Mutations in an antibody Fv designed against secreted Ly-6/uPAR domain-containing protein 2

Target sequence: MQFHAGFLLAILLSLQLASAQAMWCHHCKGFGGCSHKSRCRGDSTHCVTVATRDLISFNNLPLVTKRCQRGCPTIESLGLGPNVSIVCCQASLCNQD

Starting Fv: VH: QVQLQESGPGLVKPSETLSLTCTVSGFSLSSGNWHWVRQAPGKGLEWLGVIDHSGKSYYNTPFTSRLTISVDTSKNQFSLKLSSVTAADTAVYYCARNETTYLLHWGQGTLVTVSS VL: EIVLTQSPDFQSVTPKEKVTITCRASQSVDDDLHWYQQKPDQSPKLLIKHVDELESGIPSRFSGSGSGTDFTLTINSLEAEDAATYYCQQRFGPHDTFGQGTKLEIK

Predicted complex (target, then binder):
């Protein structure tokens, strides 16, 4: 009984520590901005905001994507075209509008 | 409960404008982004574009010259107009909604046939 | 544009067997990859969101995996009602795209 209790306590503490260290970011897509709190996967280090502007015949507001990511991407590493801006930050939920 | 329902003429003549309306119930248009997706008979899904409640829109590249998506917030509706249609535009047209990223709510779809 | 290529295009399958459908993206879509089921004469229905998150009400025999460019939908024990066409979708880029679809039929 006591050795099972100690083992169970160690498991619970490990689960709580993993949960307490989880990073949170906004993860959503919307015009001009968006907000949806989401728990990041494993090794995420940044919250990212990517804004894409359509310069042809549409409105000036960008299509904004927010997500978790490992590292801060560059436009080239995302394979996206011109008219893209990227903002990164490293605190939970820091990619707020 | 969110419900989406497409409506409009089922038959459109070539070179004319296809016009459809999606009526939304259960939520206001401000609660999501609103999409049009079509499916030609026996073919896959093709995304046409998206609009929000304020009228901001983004269209799939092949449709930028022919497609207009618009909103009417007073009726809680959004609409599609596709000009200069040909037989290639014959499809089932779906309206759909995303709240965050994925398309969770879909209308039943409405078949539009382009024929003389 | 981000192209999604599904494999196979068509598969005839026996009930109770394991079925695997793949989706390959022409560039990374991170975890912004979703799976839909479309039964004959019905609207698409969301099965799996963000690669591996099962949507509420979807049977646990469905699962998803993958990351980046290579994704898999698995049906662990196929049932007759799973005869349908399956689509992957990405919303990572500014233009949404769907895979061409995979049709499953029951032998």
């Amino acid at each position: 009984m006591q050795f099972h209790a100690g083992f169970l306590l160690a498991i619970l503490l490990s689960l709580q520590l993993a949960s307490a260290q989880a990073m949170w970011c906004h993860h959503c897509k919307g015009f001009g901005g968006c907000s949806h709190k989401s728990r990041c996967r494993g090794d995420s280090t940044h919250c990212v905001t990517v804004a894409t502007r359509d310069l042809i015949s549409f409105n000036n507001l960008p299509l904004v994507t927010k997500r978790c990511q490992r590292g801060c991407p560059t436009i080239e590493s995302l394979g996206l075209g011109p008219n893209v801006s990227i903002v990164c930050c490293q605190a939970s939920l820091c990619n707020q509008d | 409960q969110v419900q989406l329902q497409e409506s409009g003429p089922g038959l459109v003549k070539p070179s004319e404008t296809l016009s459809l309306t999606c009526t939304v119930s259960g939520f206001s248009l401000s609660s999501g982004n609103w999409h049009w997706v079509r499916q030609a008979p026996g073919k896959g899904l093709e995304w046409l574009g998206v609009i929000d409640h304020s009228g901001k829109s983004y269209y799939n590249t092949p449709f930028t010259s022919r497609l207009t998506i618009s909103v009417d917030t007073s009726k809680n509706q959004f609409s599609l107009k596709l000009s200069s249609v040909t037989a290639a535009d014959t499809a089932v047209y779906y309206c759909a909604r995303n709240e965050t990223t994925y398309l969770l709510h879909w209308g039943q779809g409405t078949l539009v046939t382009v024929s003389s | 544009e981000i192209v999604l290529t599904q494999s196979p295009d068509f598969q005839s399958v026996t009930p109770k067997e394991k079925v695997t459908i793949t989706c390959r993206a022409s560039q990374s879509v991170d975890d912004d990859l979703h799976w839909y089921q479309q039964k004959p004469d019905q609207s698409p229905k969301l099965l799996i969101k963000h690669v591996d998150e099962l949507e509420s009400g979807i049977p646990s025999r469905f699962s998803g995996s993958g990351s980046g460019t290579d994704f898999t939908l698995t049906i662990n024990s196929l049932e007759a009602e799973d005869a349908a066409t399956y689509y992957c979708q990405q919303r990572f880029g500014p233009h949404d795209t769907f895979g061409q679809g995979t049709k499953l039929e029951i032998k």

The target was mammalian secreted Ly-6/uPAR domain-containing protein 2. The site centred on the strand from Cys28 to Phe31 and took in Arg41, the loop from Asp54 to Leu61, the strand carrying Arg67, and the region around Leu78. It combined positive charges, hydrophobic side chains and exposed backbone.

Binder residues are marked HC for the heavy chain or LC for the light chain, and residues without either mark belong to the target. Numbering runs sequentially along each chain rather than by an antibody scheme. All structures and outcomes were computed predictions, not laboratory measurements. Each variant was compared with its parent, the best design up to that point.

The first mutation was HC N98Y, in CDR-H3, where the asparagine had only grazed target Lys29. Once it was introduced, the Fv was predicted to be neither a tighter nor a weaker binder. The tyrosine found no stable contact, and the backbone hydrogen bond between HC Thr100 and Lys29 disappeared. The larger ring apparently had little to engage here, and the starting design remained the parent.

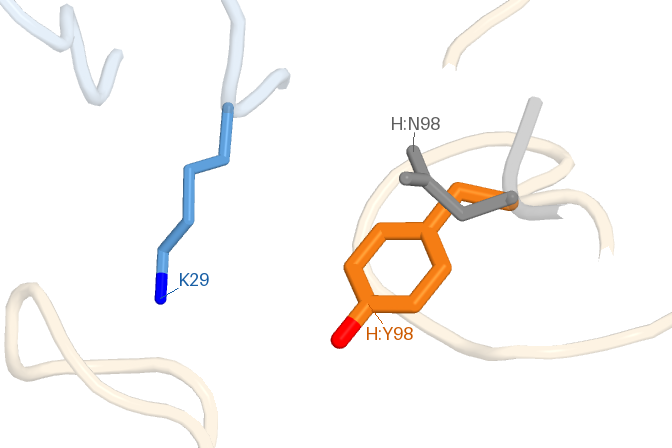
HC N98Y beside target Lys29, with the old side chain in gray, the new one in orange and the target in blue. Throughout, dashed lines are the polar contacts of just the one model drawn; only those that persist from model to model count as bonds in the text.

HC G55Y replaced a CDR-H2 glycine that lay just within reach of Asn59. One would expect this variant to bind more weakly than the parent, and it was set aside. Its placement on the target was too uncertain for contacts to explain the result. Glycine permits tight turns and takes up little room, so the loop may have needed one of those properties.

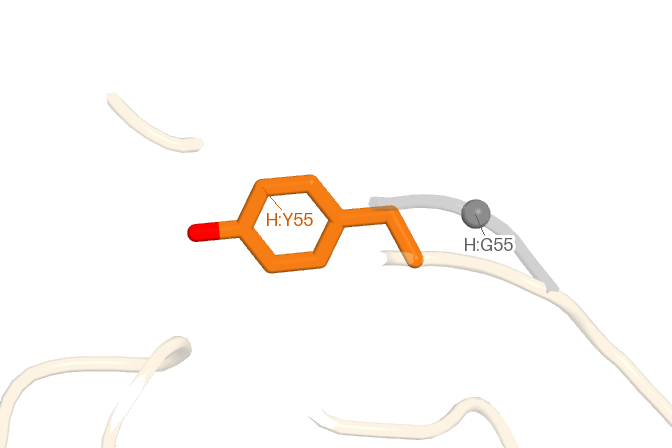
HC G55Y laid onto the parent's pose, with no target residue close enough to be drawn.

Next came HC K56N, also in CDR-H2, where the lysine had rested against Phe31, Asn59 and Leu61. Predicted binding was enhanced, and the variant became the parent. The asparagine still packed against Phe31 and Leu61 and added a hydrogen bond to the Leu61 backbone. Elsewhere, the backbone of HC Ser57 bonded to Asn60, and LC Asp30 met Gln69. A short amide probably suited this spot because it could satisfy exposed backbone while lying against hydrophobic neighbours.

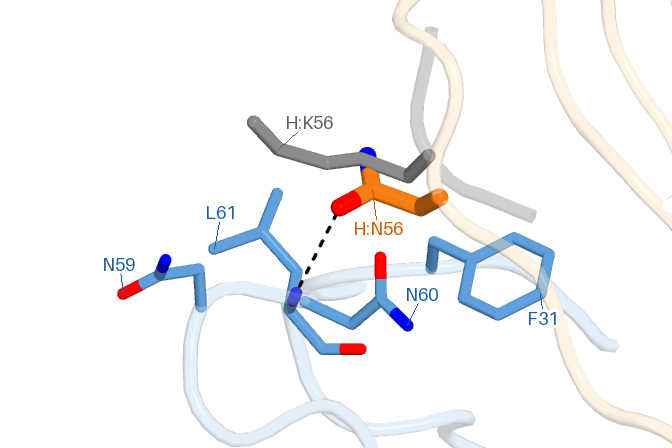
HC K56N with target Phe31, Asn59, Asn60 and Leu61.

HC N56L exchanged that asparagine, with its packing and its bond to Leu61, for a nonpolar residue of similar size. With leucine present, the modelled hold on the target loosened greatly, so asparagine stayed. Leucine touched Phe31, Asn59 and Leu61, but its side chain could not form the hydrogen bond. The recently gained contacts with Asn60 and Gln69 also vanished, as did one between HC Tyr58 and Thr52. Filling the space was evidently not enough without the polar group.

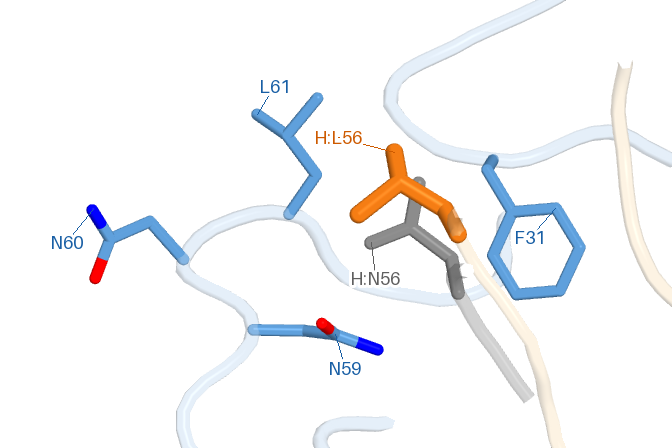
HC N56L with target Phe31, Asn59, Asn60 and Leu61.

In CDR-L2, LC D52Y removed an aspartate that formed a salt bridge with Arg41. Once the tyrosine was in place, predicted affinity was about the same, and the parent was kept. The ring lay against Arg41, which also lost its salt bridge with LC Asp31 and its hydrogen bond with the LC His50 backbone. Aromatic rings can pack well against arginine, which may have offset the lost polar contacts, or Arg41 may simply have contributed little.

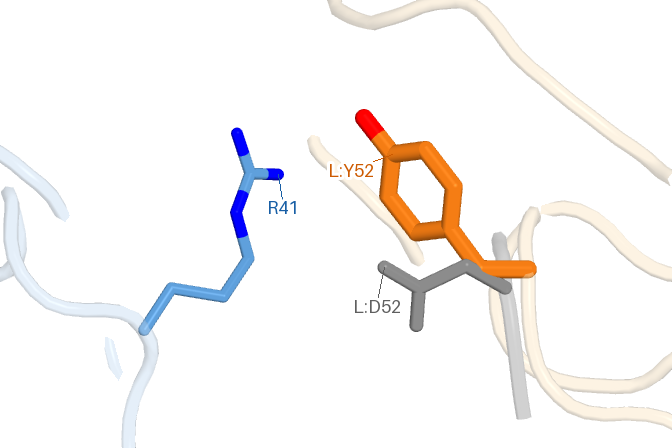
LC D52Y with target Arg41.

HC S57P altered the CDR-H2 serine whose backbone bonded to Asn60. The variant was expected to bind about as tightly as the parent and was not carried forward. Proline packed against Asn60 in place of the hydrogen bond. That bond therefore seemed replaceable, which pointed to the bond with Leu61 as the likelier source of the benefit from HC Asn56.

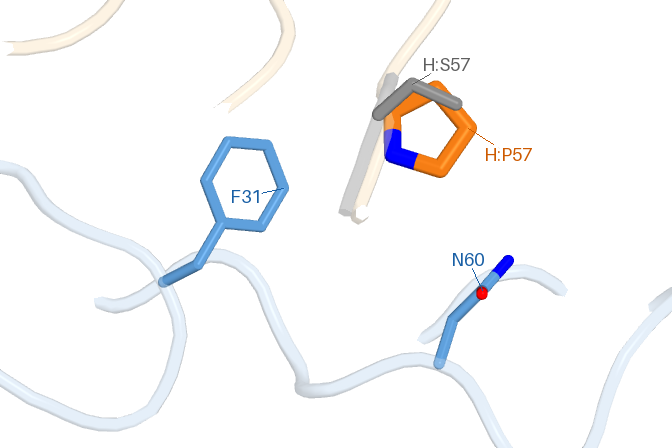
HC S57P with target Phe31 and Asn60.

HC S57A was examined at the same serine, again starting from its backbone bond to Asn60. Computed binding was essentially unaffected, and serine was retained. Alanine kept the bond, as was reasonable for a contact made by the main chain. The serine hydroxyl appeared to add little in this parent.

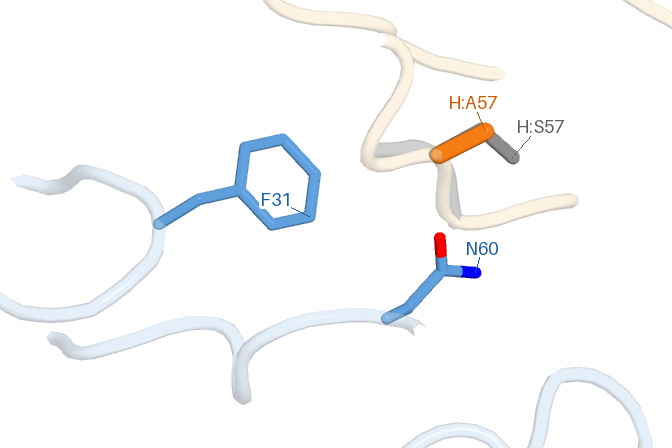
HC S57A with target Phe31 and Asn60.

LC D52E and LC F92Y were made together. The aspartate had paired with Arg41, and the CDR-L3 phenylalanine had packed against Arg67 and Leu78. With both mutations present, the predicted hold tightened, and both passed into the new parent. Glutamate preserved the salt bridge. Tyrosine kept the ring's contacts, packed against and hydrogen-bonded to Gln69, and bonded through its backbone to Arg67. LC Asp32 gained a hydrogen bond to His27, while Arg41 traded its bonds with LC Asp31 and LC His50 for one with the LC Gly66 backbone. The tyrosine's added polar contacts offered a plausible explanation, but neither mutation was tested alone, so the gain belonged to the pair.

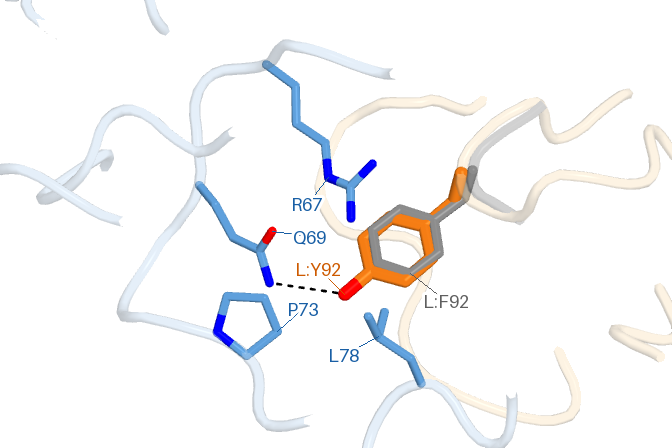
LC F92Y with target Arg67, Gln69, Pro73 and Leu78.

HC Y58G removed a CDR-H2 ring that touched Phe31, Thr52, Asp54 and Leu63. Once glycine was introduced, the Fv became a tighter binder in the prediction, and this variant took over as parent. The glycine itself made only glancing contact with Phe31 and target Ser57 and Phe58. On either side of it, however, backbone hydrogen bonds formed between HC Ser57 and target Asn59 and between HC Tyr59 and target Ser57. Framework residue HC Thr64 also reached Ile56. The light chain gave up contacts from LC Gln27 to Ser77, LC Asp30 to Gln69 and LC Asp32 to His27. The likely reason for the gain was that the bulky ring, for all its contacts, had kept the target loop from pairing with the CDR-H2 backbone.

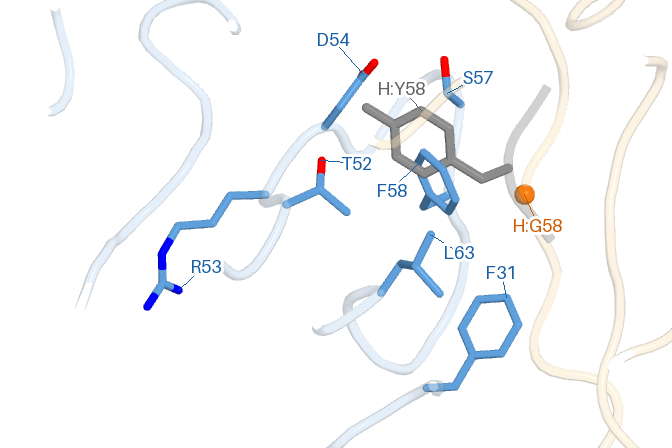
HC Y58G with target Phe31, Thr52, Asp54, Ser57, Phe58 and Leu63.

Another variant combined LC D30T in CDR-L1 with LC P94S in CDR-L3. In this parent the aspartate only brushed Arg41, Arg67, Cys68 and Gln69, while the proline sat against Thr52, Phe58 and Leu80. One would expect the variant to bind about as tightly as the parent, and neither mutation was kept. Threonine packed against Arg67, serine scarcely reached Thr52 and Leu63, and LC Glu52 regained a salt bridge with Arg41 that had lapsed in the parent. The CDR-H2 backbone pairing gave way to a bond from HC Ser57 to Asn60. Gains and losses may have cancelled, though the result also cautioned against treating that pairing as indispensable.

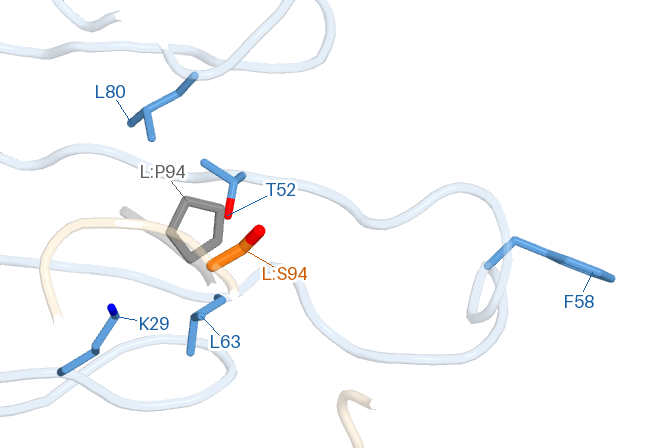
LC P94S with target Lys29, Thr52, Phe58, Leu63 and Leu80.

HC N56P was examined at the asparagine that now packed against Phe31, Asn60 and Leu61 and still bonded to the Leu61 backbone. Predicted binding was diminished, and the parent stood. Proline touched Phe31 and Leu61 but could not donate a hydrogen bond. Bonds from HC Ser57 to Asn59 and from HC Asn33 to Lys29 were lost too, although LC Glu52 paired with Arg41. As with leucine, the missing amide was a probable cause.

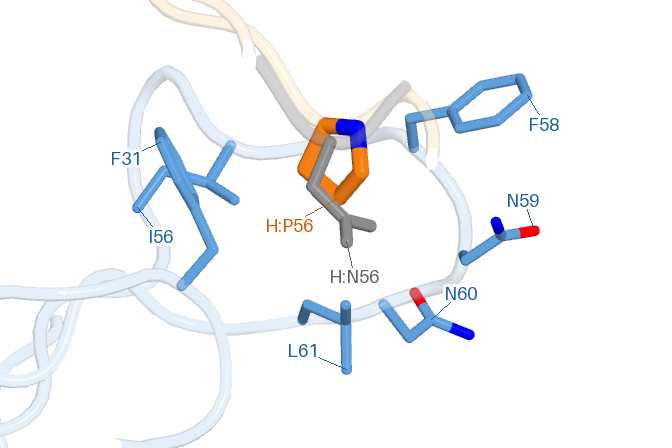
HC N56P with target Phe31, Ile56, Phe58, Asn59, Asn60 and Leu61.

HC N56I and HC Y59Q together changed the asparagine bonded to Leu61 and the CDR-H2 tyrosine whose backbone paired with target Ser57. With both present, the computed hold loosened sharply, and the variant was dropped. Isoleucine kept only the packing against Phe31 and Leu61, and glutamine made no lasting contact. HC Ser57 lost its backbone pairing with Asn59, and LC His95 its packing against target Ser57, while the LC Glu52 salt bridge returned. The outcome fitted a preference for HC Asn56, but the share of each mutation could not be separated.

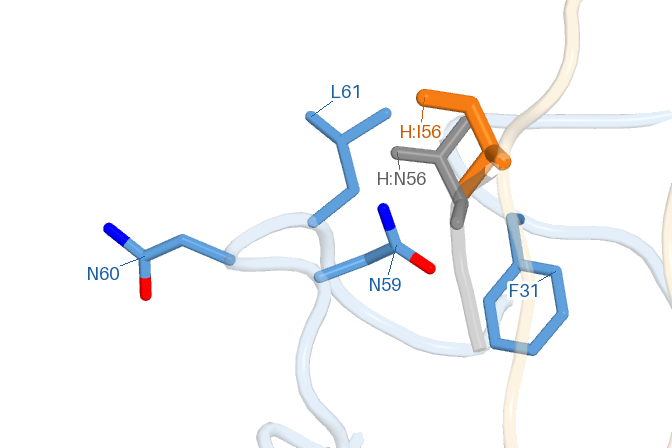
HC N56I with target Phe31, Asn59, Asn60 and Leu61.

LC Y92D put an acid in place of the ring that, in this parent, lay against Arg67 and Leu80. Once it was introduced, the Fv was predicted to be a far weaker binder, so tyrosine was kept. Aspartate formed a salt bridge with Arg67, and other polar contacts appeared at His27 and Arg41. The ring's packing was gone, however, along with contacts from LC Gln27 to Gly79 and from LC His95 to target Ser57. A charge pair apparently could not replace a broad aromatic surface here.

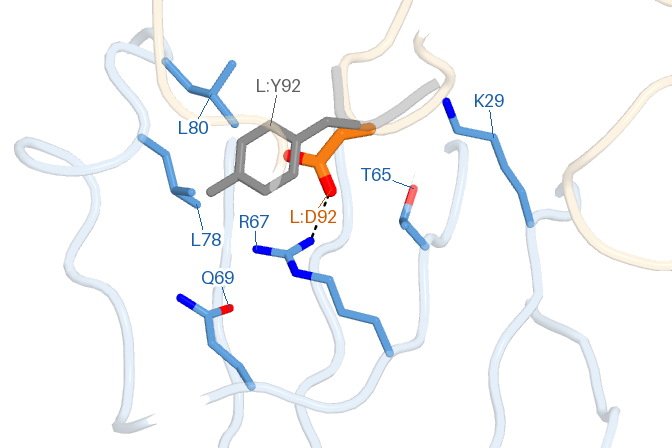
LC Y92D with target Lys29, Thr65, Arg67, Gln69, Leu78 and Leu80.

In CDR-H1, HC N33E replaced an asparagine that hydrogen-bonded to the Lys29 backbone. The variant was expected to bind more weakly than the parent and was not adopted. Glutamate bonded to the Phe31 backbone instead, and HC Thr100 lost its own bond to Lys29. Because the HC Thr100 bond had gone without evident cost in HC N98Y, the likelier problem was the exchange of a short hydrogen bond donor for a longer, charged acceptor.

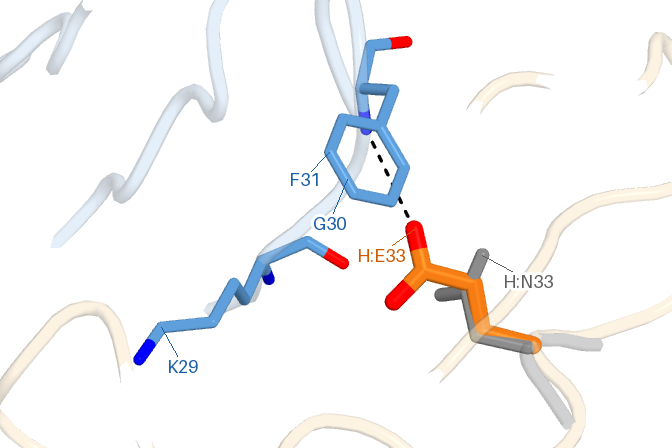
HC N33E with target Lys29, Gly30 and Phe31.

LC Q27S was examined in CDR-L1, where glutamine bonded to the Leu78 backbone and lay against Gly79. Modelled binding was reduced, and glutamine stayed. Serine made only faint contact with Ser77, and LC Tyr92 shifted from Leu80 to Gln69. Serine was probably too short to reach the backbone that glutamine had engaged.

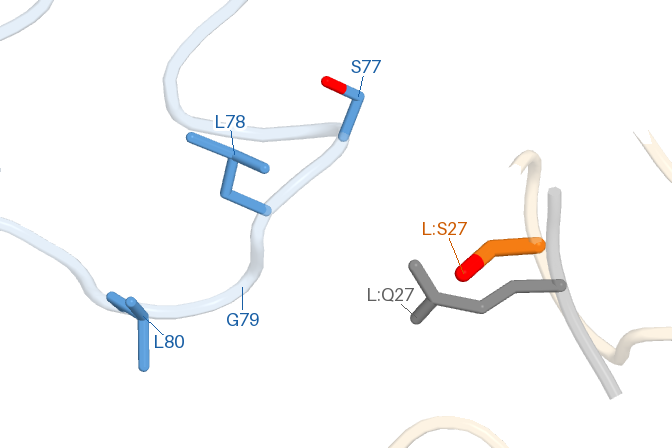
LC Q27S with target Ser77, Leu78, Gly79 and Leu80.

The best design overall carried HC K56N, HC Y58G, LC D52E and LC F92Y. It was predicted to bind far better than the starting Fv, and its interface was modelled with confidence.

Final Fv: VH: QVQLQESGPGLVKPSETLSLTCTVSGFSLSSGNWHWVRQAPGKGLEWLGVIDHSGNSGYNTPFTSRLTISVDTSKNQFSLKLSSVTAADTAVYYCARNETTYLLHWGQGTLVTVSS VL: EIVLTQSPDFQSVTPKEKVTITCRASQSVDDDLHWYQQKPDQSPKLLIKHVEELESGIPSRFSGSGSGTDFTLTINSLEAEDAATYYCQQRYGPHDTFGQGTKLEIK

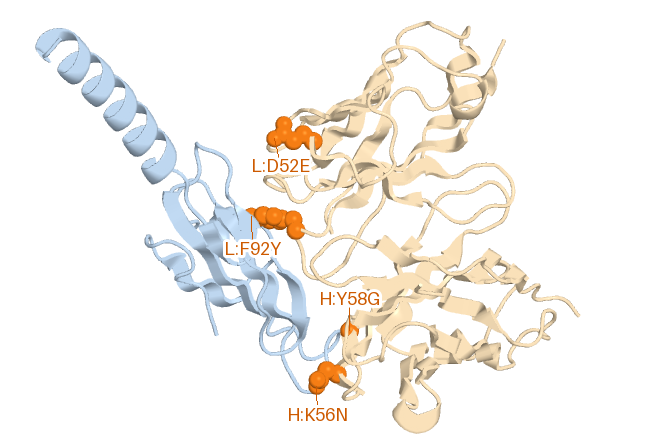
The whole final complex, with the target in pale blue, the binder in pale orange and the side chains that differ from the start as orange spheres.

Taken together, the predictions favored a binder that hydrogen-bonded to the target's exposed backbone while packing around Phe31. The clearest preference was for asparagine at HC 56, bonded to Leu61. Amide side chains were also preferred over the alternatives tried at HC 33, facing Lys29, and at LC 27, reaching Leu78. Glycine was favored over tyrosine at HC 58, apparently leaving room for the target loop. LC 92 called for an aromatic ring against Arg67 and the nearby leucines, with tyrosine favored when accompanied by LC Glu52. HC Val50 and HC Asp52 against Phe31, and the LC Arg91 and LC Gly93 backbones at Lys29, were present in both the starting and final interfaces but were never varied.

HC 57, HC 98 and LC 52 tolerated the single mutations tried, although those were made before the contacts around CDR-H2 rearranged. The predictions disfavored nonpolar residues at HC 56, a bulky ring at HC 55 or HC 58, an acid at HC 33 or LC 92, and a short side chain at LC 27. Despite the site's positive charges, they gave more support to well-placed amides, aromatic packing and room for the backbones to meet than to additional salt bridges.